# Side-chain replacements in a nanobody against a YecA family protein

The target is a YecA family protein from Pseudomonadota.

Target sequence: MFDDANGPKLIYSKYGGPIEEDGITVEVRIYRLETSNEWTLEVVDDTGTSTVWEGTFSSDREAFIEFKLTVEEEGMVTFLNDPLDSEVAPVVRH

Starting nanobody, numbered sequentially along the chain: QVQLQESGGGLVQPGGSLRLSCAASGTGALIGIAGWYRQAPGKERELVASIFRGGDTIYAESVEGRFTISRDNVKNTLYLQMNSLKPEDTAMYYCRDFSSNSWGQGTQVTVSS

This is the structural model for those sequences.
Amino acid sequence: MFDDANGPKLIYSKYGGPIEEDGITVEVRIYRLETSNEWTLEVVDDTGTSTVWEGTFSSDREAFIEFKLTVEEEGMVTFLNDPLDSEVAPVVRH
Amino acid sequence: QVQLQESGGGLVQPGGSLRLSCAASGTGALIGIAGWYRQAPGKERELVASIFRGGDTIYAESVEGRFTISRDNVKNTLYLQMNSLKPEDTAMYYCRDFSSNSWGQGTQVTVSS
């Protein structure tokens, strides 16, 4: 018999969700494949601009800490799309 | 340059308590995000608890309800109160200042009957 047609799904962390700071709201997405222990961090601004970290995290808590550290160092503005930029491709952080 | 020194580890029976301290020196030490990690023999280092600039905290599931992270800004010291200790809490415990990516040398906690 071949494998179940229902492939693995994404598991979203409780630490994700909409977060507002300094008058800016972003959607924090912390997720993993249900078959994986490695978490991905993605932050989406209100225009749909996505920032994705290239590396993974061993826990959702560490992904969340990375988000908070980024905000502490750079401010929420780091996630916003430049209004003069017509490109919508994800921003990749290393 | 930030320097961190942990203390307060030791040998304790299951169900016992310990309070770890992390004394900091250097400009900006322990003002922002800070935390405790631990590493048991043969295992990867794991986050135990973290405290944020605004005072919010997060914990690993394995310690939630038993451990409490706190900070004294006057003494420039980070604490980890560990209650209801279990043998699986045995590890070297490390303090981290996230802004400077500084670590202490660690303090050993051993929970054994």
């Amino acid at each position: 018999m071949f494998d179940d047609a229902n492939g693995p799904k994404l598991i979203y962390s409780k630490y994700g969700g909409p977060i507002e700071e300094d008058g800016i709201t972003v959607e924090v997405r912390i997720y993993r494949l249900e078959t994986s222990n490695e978490w991905t961090l993605e932050v989406v601004d209100d225009t749909g601009t996505s920032t994705v970290w290239e590396g993974t995290f061993s826990s959702d808590r560490e992904a969340f800490i990375e988000f908070k550290l980024t905000v502490e160092e750079e401010g929420m503005v780091t996630f916003l799309n430049d209004p003069l930029d017509s490109e919508v491709a994800p921003v990749v952080r290393h | 340059q930030v320097q961190l020194q942990e203390s307060g580890g030791g040998l304790v029976q299951p169900g016992g308590s310990l309070r770890l301290s992390c004394a900091a020196s250097g400009t900006g030490a322990l003002i922002g995000i800070a935390g405790w990690y631990r590493q048991a023999p043969g295992k990867e280092r794991e986050l135990v608890a973290s405290i944020f600039r605004g005072g919010d905290t997060i914990y690993a599931e394995s310690v939630e309800g038993r451990f409490t992270i706190s900070r004294d800004n006057v003494k420039n010291t980070l604490y980890l109160q560990m209650n209801s200790l279990k043998p699986e809490d045995t590890a070297m415990y490390y303090c981290r200042d996230f802004s400077s990516n500084s670590w202490g040398q660690g303090t050993q906690v051993t929970v054994s009957s």

All structures and binding effects described here are inferred by computation, and none has been observed experimentally.

## 1. G32E

The replacement G32E puts a glutamate in the binder's CDR1, where Gly32 only grazes the target's Glu72. The mutant ranks worse than the starting design, which remains the parent sequence.

The new carboxylate lies close to that of Glu72, so repulsion between like charges is the likely cause. Elsewhere, binder Tyr37 gains packing against target Glu62 and binder Asn101 hydrogen-bonds to the backbone of target His94, but these gains do not compensate.

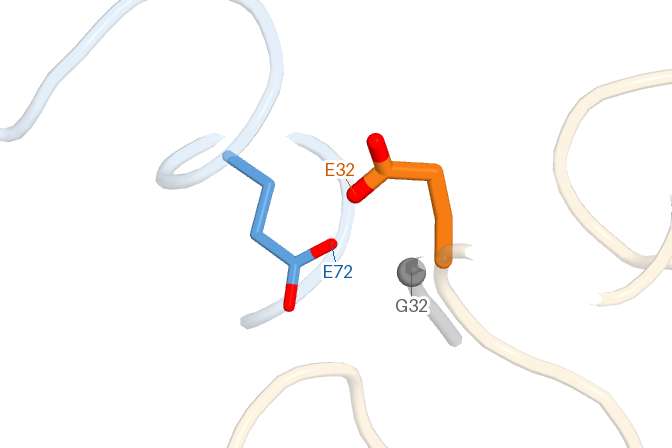
G32E is shown near Glu72, with the old side chain in gray, the new one in orange and target residues in blue. These views use one predicted model apiece and draw its polar contacts as dashes; the text goes by what most predictions agree on, which may be fewer bonds.

## 2. R53I

Arg53, in the binder's CDR2, forms a salt bridge with target Glu72, and R53I exchanges it for a branched hydrocarbon. This replacement is expected to reduce affinity and is not kept.

Ile53 packs against Glu72 but cannot pair with its charge. The comparison suggests that electrostatic attraction matters here, beyond simple contact.

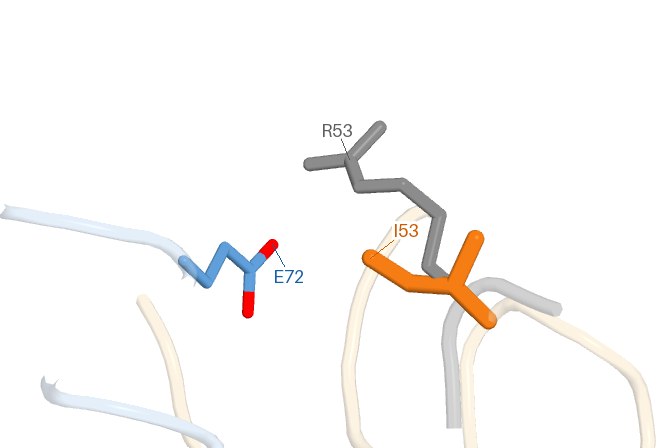
R53I is shown with target Glu72.

## 3. I33P and R53H

This mutant combines I33P and R53H. In the parent sequence, Ile33 of CDR1 rests against the target's helical residues Ile65, Lys68, Leu69 and Glu72, while Arg53 pairs with Glu72. By the score, the mutant is far inferior.

No reliable binding pose emerges. Proline restricts the backbone, and histidine is shorter than arginine and mostly uncharged at neutral pH. Either could disturb the interface, and their effects cannot be separated.

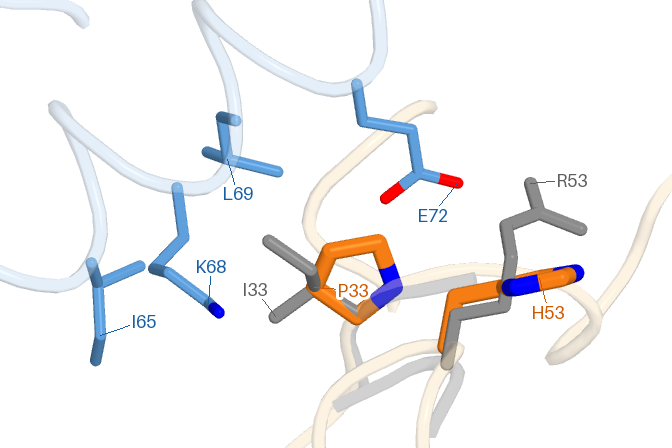
I33P and R53H are shown with target Ile65, Lys68, Leu69 and Glu72.

## 4. I31L and D56E

The conservative replacements I31L in CDR1 and D56E in CDR2 involve binder residues with no persistent target contact. The mutant ranks better and becomes the parent sequence.

Neither Leu31 nor Glu56 settles against the target, so contacts do not explain the gain. An effect on loop conformation is possible, but neither replacement can be credited individually.

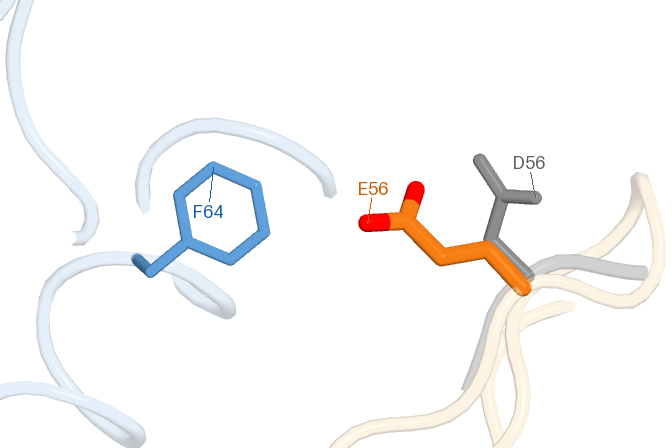
D56E is shown with target Phe64.

## 5. S99G

S99G removes the side chain of Ser99 in CDR3, which lightly brushes target Leu69, Glu72 and Glu73. The mutant ranks about level with the parent sequence, which stays in place.

Gly99 has no lasting contact with the target. The serine's glancing interactions apparently contribute little.

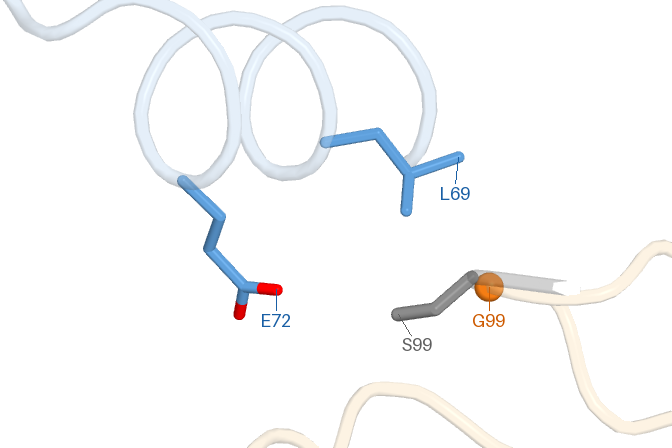
S99G is shown with target Leu69 and Glu72.

## 6. E56I

Binder Glu56 has no consistent partner on the target, and E56I makes this position hydrophobic. The replacement is expected to reduce affinity sharply, so Glu56 stays.

The mutant cannot be placed on the target with confidence, and no lost glutamate contact accounts for this. Perhaps CDR2 needs a polar or acidic residue here, or accommodates a β-branched one poorly.

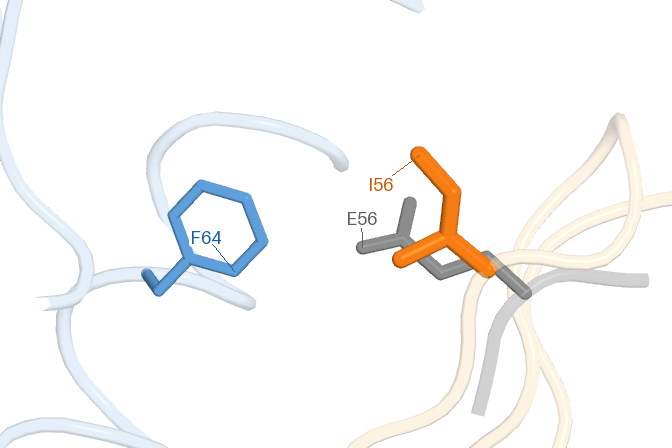
E56I is shown with target Phe64.

## 7. I33V and I58K

I33V shortens binder Ile33, which in the current parent sequence lies against target Lys68 and Leu69. It comes with I58K in CDR2, where Ile58 packs against target Arg61 and Ile65. Together they rank far worse and are discarded.

The predicted pose is unreliable. Valine may leave a gap in the packing, while lysine would bring a positive charge near Arg61. Either or both could be responsible.

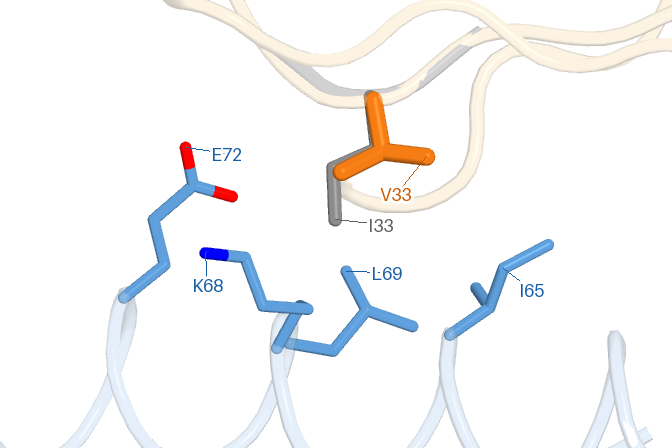
I33V is shown with target Ile65, Lys68, Leu69 and Glu72, with the mutant superimposed on the earlier design's pose.

## 8. R53Y and N101S

R53Y replaces the binder arginine that pairs with target Glu72, and N101S shortens a CDR3 residue that just reaches target His94. The resulting mutant is much inferior by the score.

Tyr53 only skims Glu72, and Ser101 holds no contact. Loss of the salt bridge is a plausible cause, in keeping with R53I, although N101S may contribute.

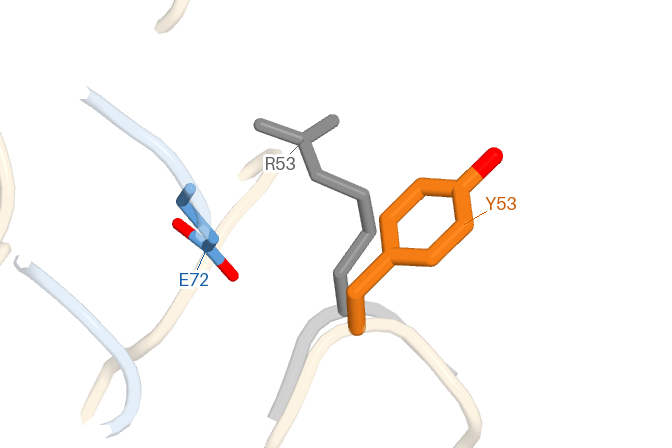
R53Y is shown with target Glu72.

## 9. L31R and E56D

L31R introduces a positive charge into CDR1, while E56D restores the original aspartate in CDR2. Neither Leu31 nor Glu56 regularly touches the target. This pair ranks worse, and the parent sequence is unchanged.

Arg31 and Asp56 also lack stable contacts, leaving the decline unexplained at the interface. A preference for glutamate at 56 would fit both this result and mutant 4, but position 31 changes in both.

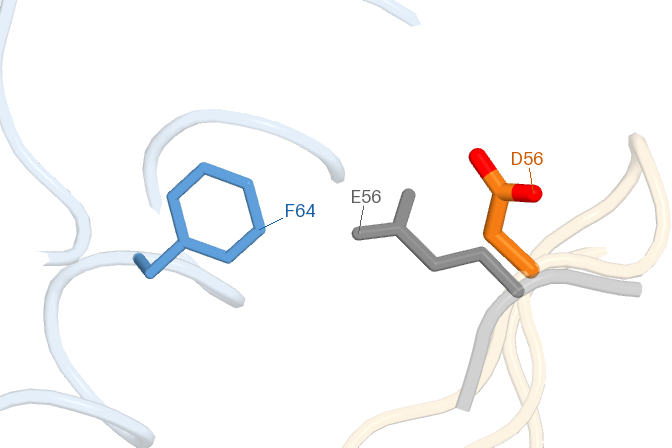
E56D is shown with target Phe64.

## 10. L30D

L30D turns a hydrophobic CDR1 residue with no sustained target contact into an acidic one. It is expected to enhance affinity and is carried forward, joining Leu31 and Glu56 in the new parent sequence.

Asp30 makes no steady contact either, but the interface shifts elsewhere. The binder's framework residue Leu47 trades packing against target Arg61 for a backbone hydrogen bond to it. Binder Arg53 adds packing against Glu72, and binder Ile58 exchanges its contact with Ile65 for one with Phe64. The benefit therefore seems indirect, perhaps arising from a change in how the loop sits.

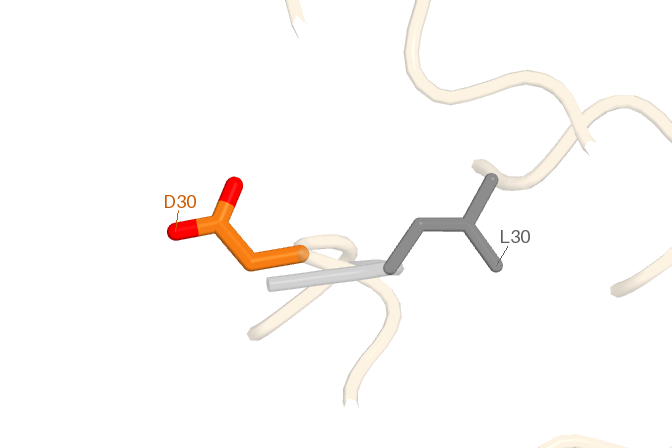
L30D is shown with no target residue close enough to be drawn.

## 11. F98Y

Phe98 in CDR3 packs against the target's hydrophobic Ile65 and Leu69, and F98Y adds a hydroxyl to its ring. The mutant ranks far below the parent sequence and is set aside.

Tyr98 touches the same residues, and binder Leu47 and Ser50 gain contact with Ile65. However, binder Ile33 loses Ile65 and Lys68, and the Leu47 backbone hydrogen bond to Arg61 disappears. The site may fit phenylalanine so closely that even a small change disturbs the neighboring packing.

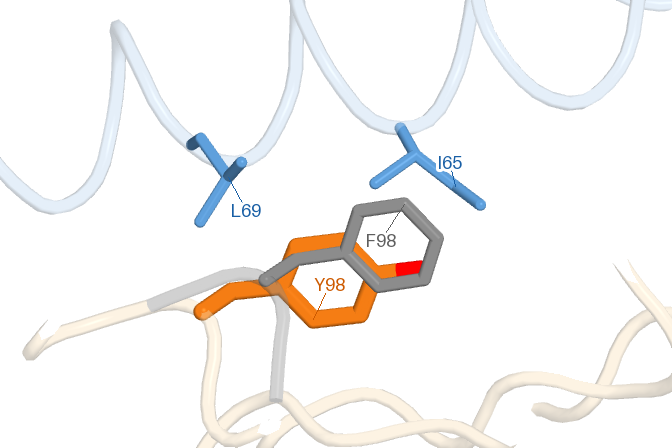
F98Y is shown with target Ile65 and Leu69.

## 12. S99R and S100T

S99R and S100T alter adjacent CDR3 serines. Ser99 grazes target Leu69, Glu72 and Glu73, while Ser100 has no regular contact. By the score the mutant is comparable to the parent sequence, which is retained.

Arg99 merely brushes the same residues, Thr100 finds no partner, and binder Ile33 loses its packing against Ile65. Despite the nearby glutamates, the arginine forms no salt bridge. Together with S99G, this suggests that position 99 is tolerant but offers little.

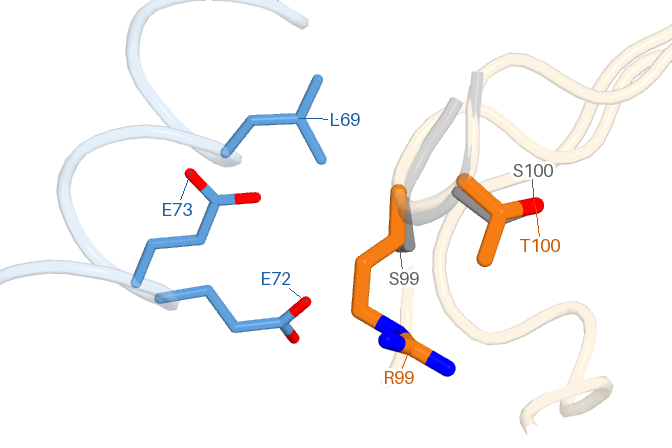
S99R and S100T are shown with target Leu69, Glu72 and Glu73.

## 13. I58L

Binder Ile58 now packs against Tyr15, in a target loop, and the helical Arg61 and Phe64. I58L substitutes its isomer. Predicted affinity is essentially unchanged, and the parent sequence keeps isoleucine.

Leu58 maintains the contacts with Tyr15 and Arg61 but loses Phe64. An aliphatic side chain of this size seems sufficient, with either branching pattern.

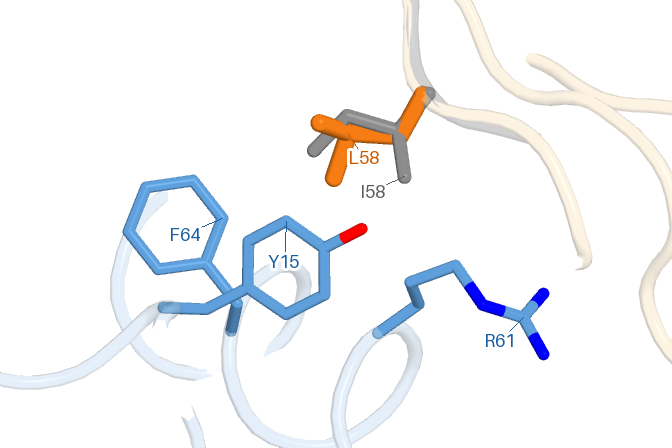
I58L is shown with target Tyr15, Arg61 and Phe64.

## 14. I58Y

I58Y places an aromatic ring where binder Ile58 meets target Tyr15, Arg61 and Phe64. This mutant ranks much worse and is not adopted.

No dependable pose is found. Since leucine is tolerated, tyrosine's greater bulk, rigid ring or polar hydroxyl is probably what fits poorly among these residues.

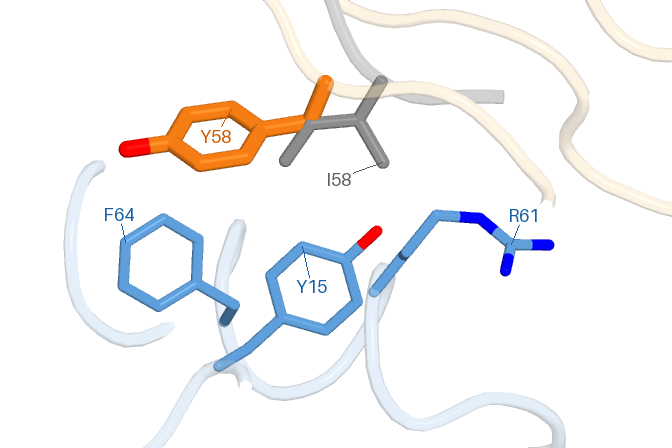
I58Y is shown with target Tyr15, Arg61 and Phe64.

## 15. F98V and N101Y

F98V shrinks the binder residue that covers target Ile65 and Leu69, while N101Y enlarges one that scarcely touches target His94. The combination is inferior by the score, so neither replacement is kept.

Val98 still contacts Ile65 and Leu69, and Tyr101 packs against Leu69 and hydrogen-bonds to target Glu73 and Arg93. Binder Leu47 gains packing against Arg61 and Ile65, and Ser50 against Ile65. Meanwhile, binder Ile33 loses Ile65, and Tyr37 loses its hydrogen bond and packing with Glu62. Tyr101 may partly offset the loss of the phenyl ring, but this mutant cannot establish that.

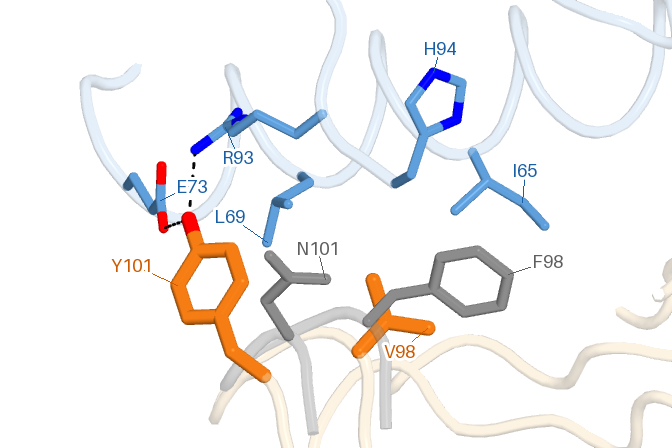
F98V and N101Y are shown with target Ile65, Leu69, Glu73, Arg93 and His94.

## 16. F98M

F98M puts a flexible hydrophobic chain in place of the binder ring that rests on target Ile65 and Leu69. A large reduction in affinity is expected, and Phe98 is retained.

Met98 reaches both residues. Binder Leu47 and Ile58 gain packing against Ile65, and Tyr59 gains a backbone hydrogen bond to Arg61. Yet Ile33 again loses Ile65, and Tyr37 loses its hold on Glu62. Hydrophobicity alone appears insufficient: phenylalanine's shape probably keeps the surrounding contacts aligned.

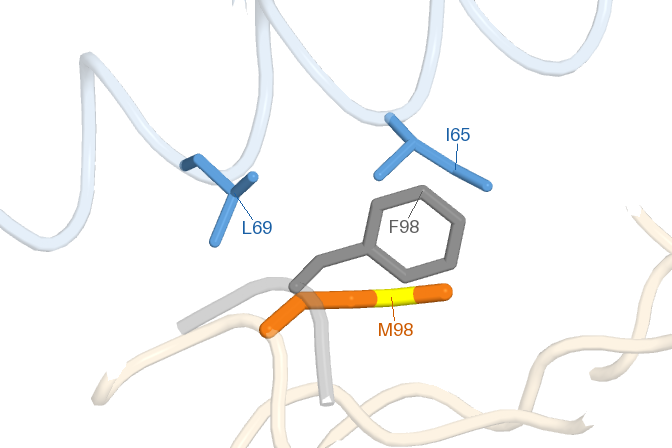
F98M is shown with target Ile65 and Leu69.

## 17. R53Y and F98L

R53Y removes the binder arginine that packs against and pairs with target Glu72, and F98L changes the ring lying on target Ile65 and Leu69. The mutant ranks far worse and is dropped.

Its position on the target is too uncertain to assign contacts. Losing both the salt bridge and the phenyl ring plausibly explains the result, though their shares are unknown.

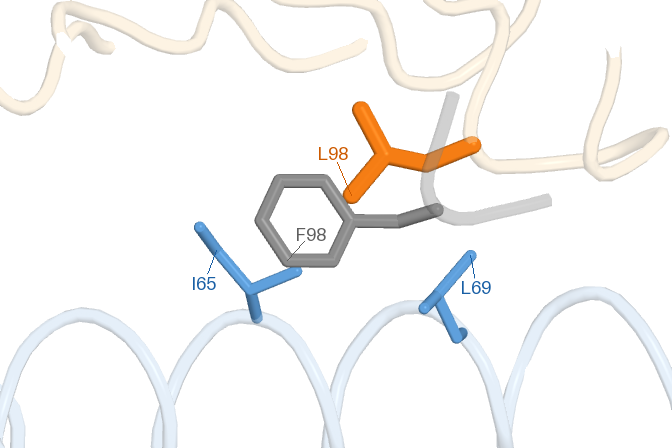
F98L is shown with target Ile65 and Leu69.

## What the predictions favor

The best design is mutant 10, which carries L30D, I31L and D56E. It ranks far better than the starting design, and its interface is predicted with confidence.

Final sequence: QVQLQESGGGLVQPGGSLRLSCAASGTGADLGIAGWYRQAPGKERELVASIFRGGETIYAESVEGRFTISRDNVKNTLYLQMNSLKPEDTAMYYCRDFSSNSWGQGTQVTVSS

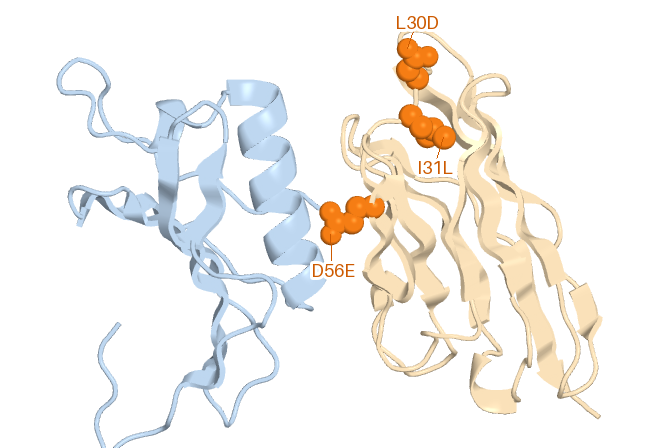
The whole final complex is shown with the target in pale blue, the binder in pale orange and the side chains that differ from the start as orange spheres.

The modelled interface centers on the target's helical surface from Arg61 to Glu72. Its hydrophobic residues favor closely fitting nonpolar partners. Binder Phe98 covers Ile65 and Leu69, Ile33 meets Ile65, Lys68, Leu69 and Glu72, and Phe52 lies against Phe64, Ile65 and Lys68. Position 58, beside Tyr15 and Arg61, accepts isoleucine or leucine.

Among the polar contacts, the predictions favor arginine at binder position 53 to pair with target Glu72. In the framework, Tyr37 hydrogen-bonds to Glu62, and Leu47 packs against Glu62 and makes a backbone hydrogen bond to Arg61. These framework residues and Phe52 are never replaced, so their importance is inferred from contacts alone.

The retained replacements all lie outside the steady contacts: the predictions favor Asp30, and Leu31 together with Glu56, probably for indirect reasons. Position 99 appears permissive. The changes to avoid are an acidic residue at 32 beside target Glu72, isoleucine at 56, tyrosine at 58, and the loss of Arg53 or Phe98. Ile33 is also best preserved, although its replacements are tested only in combination with others.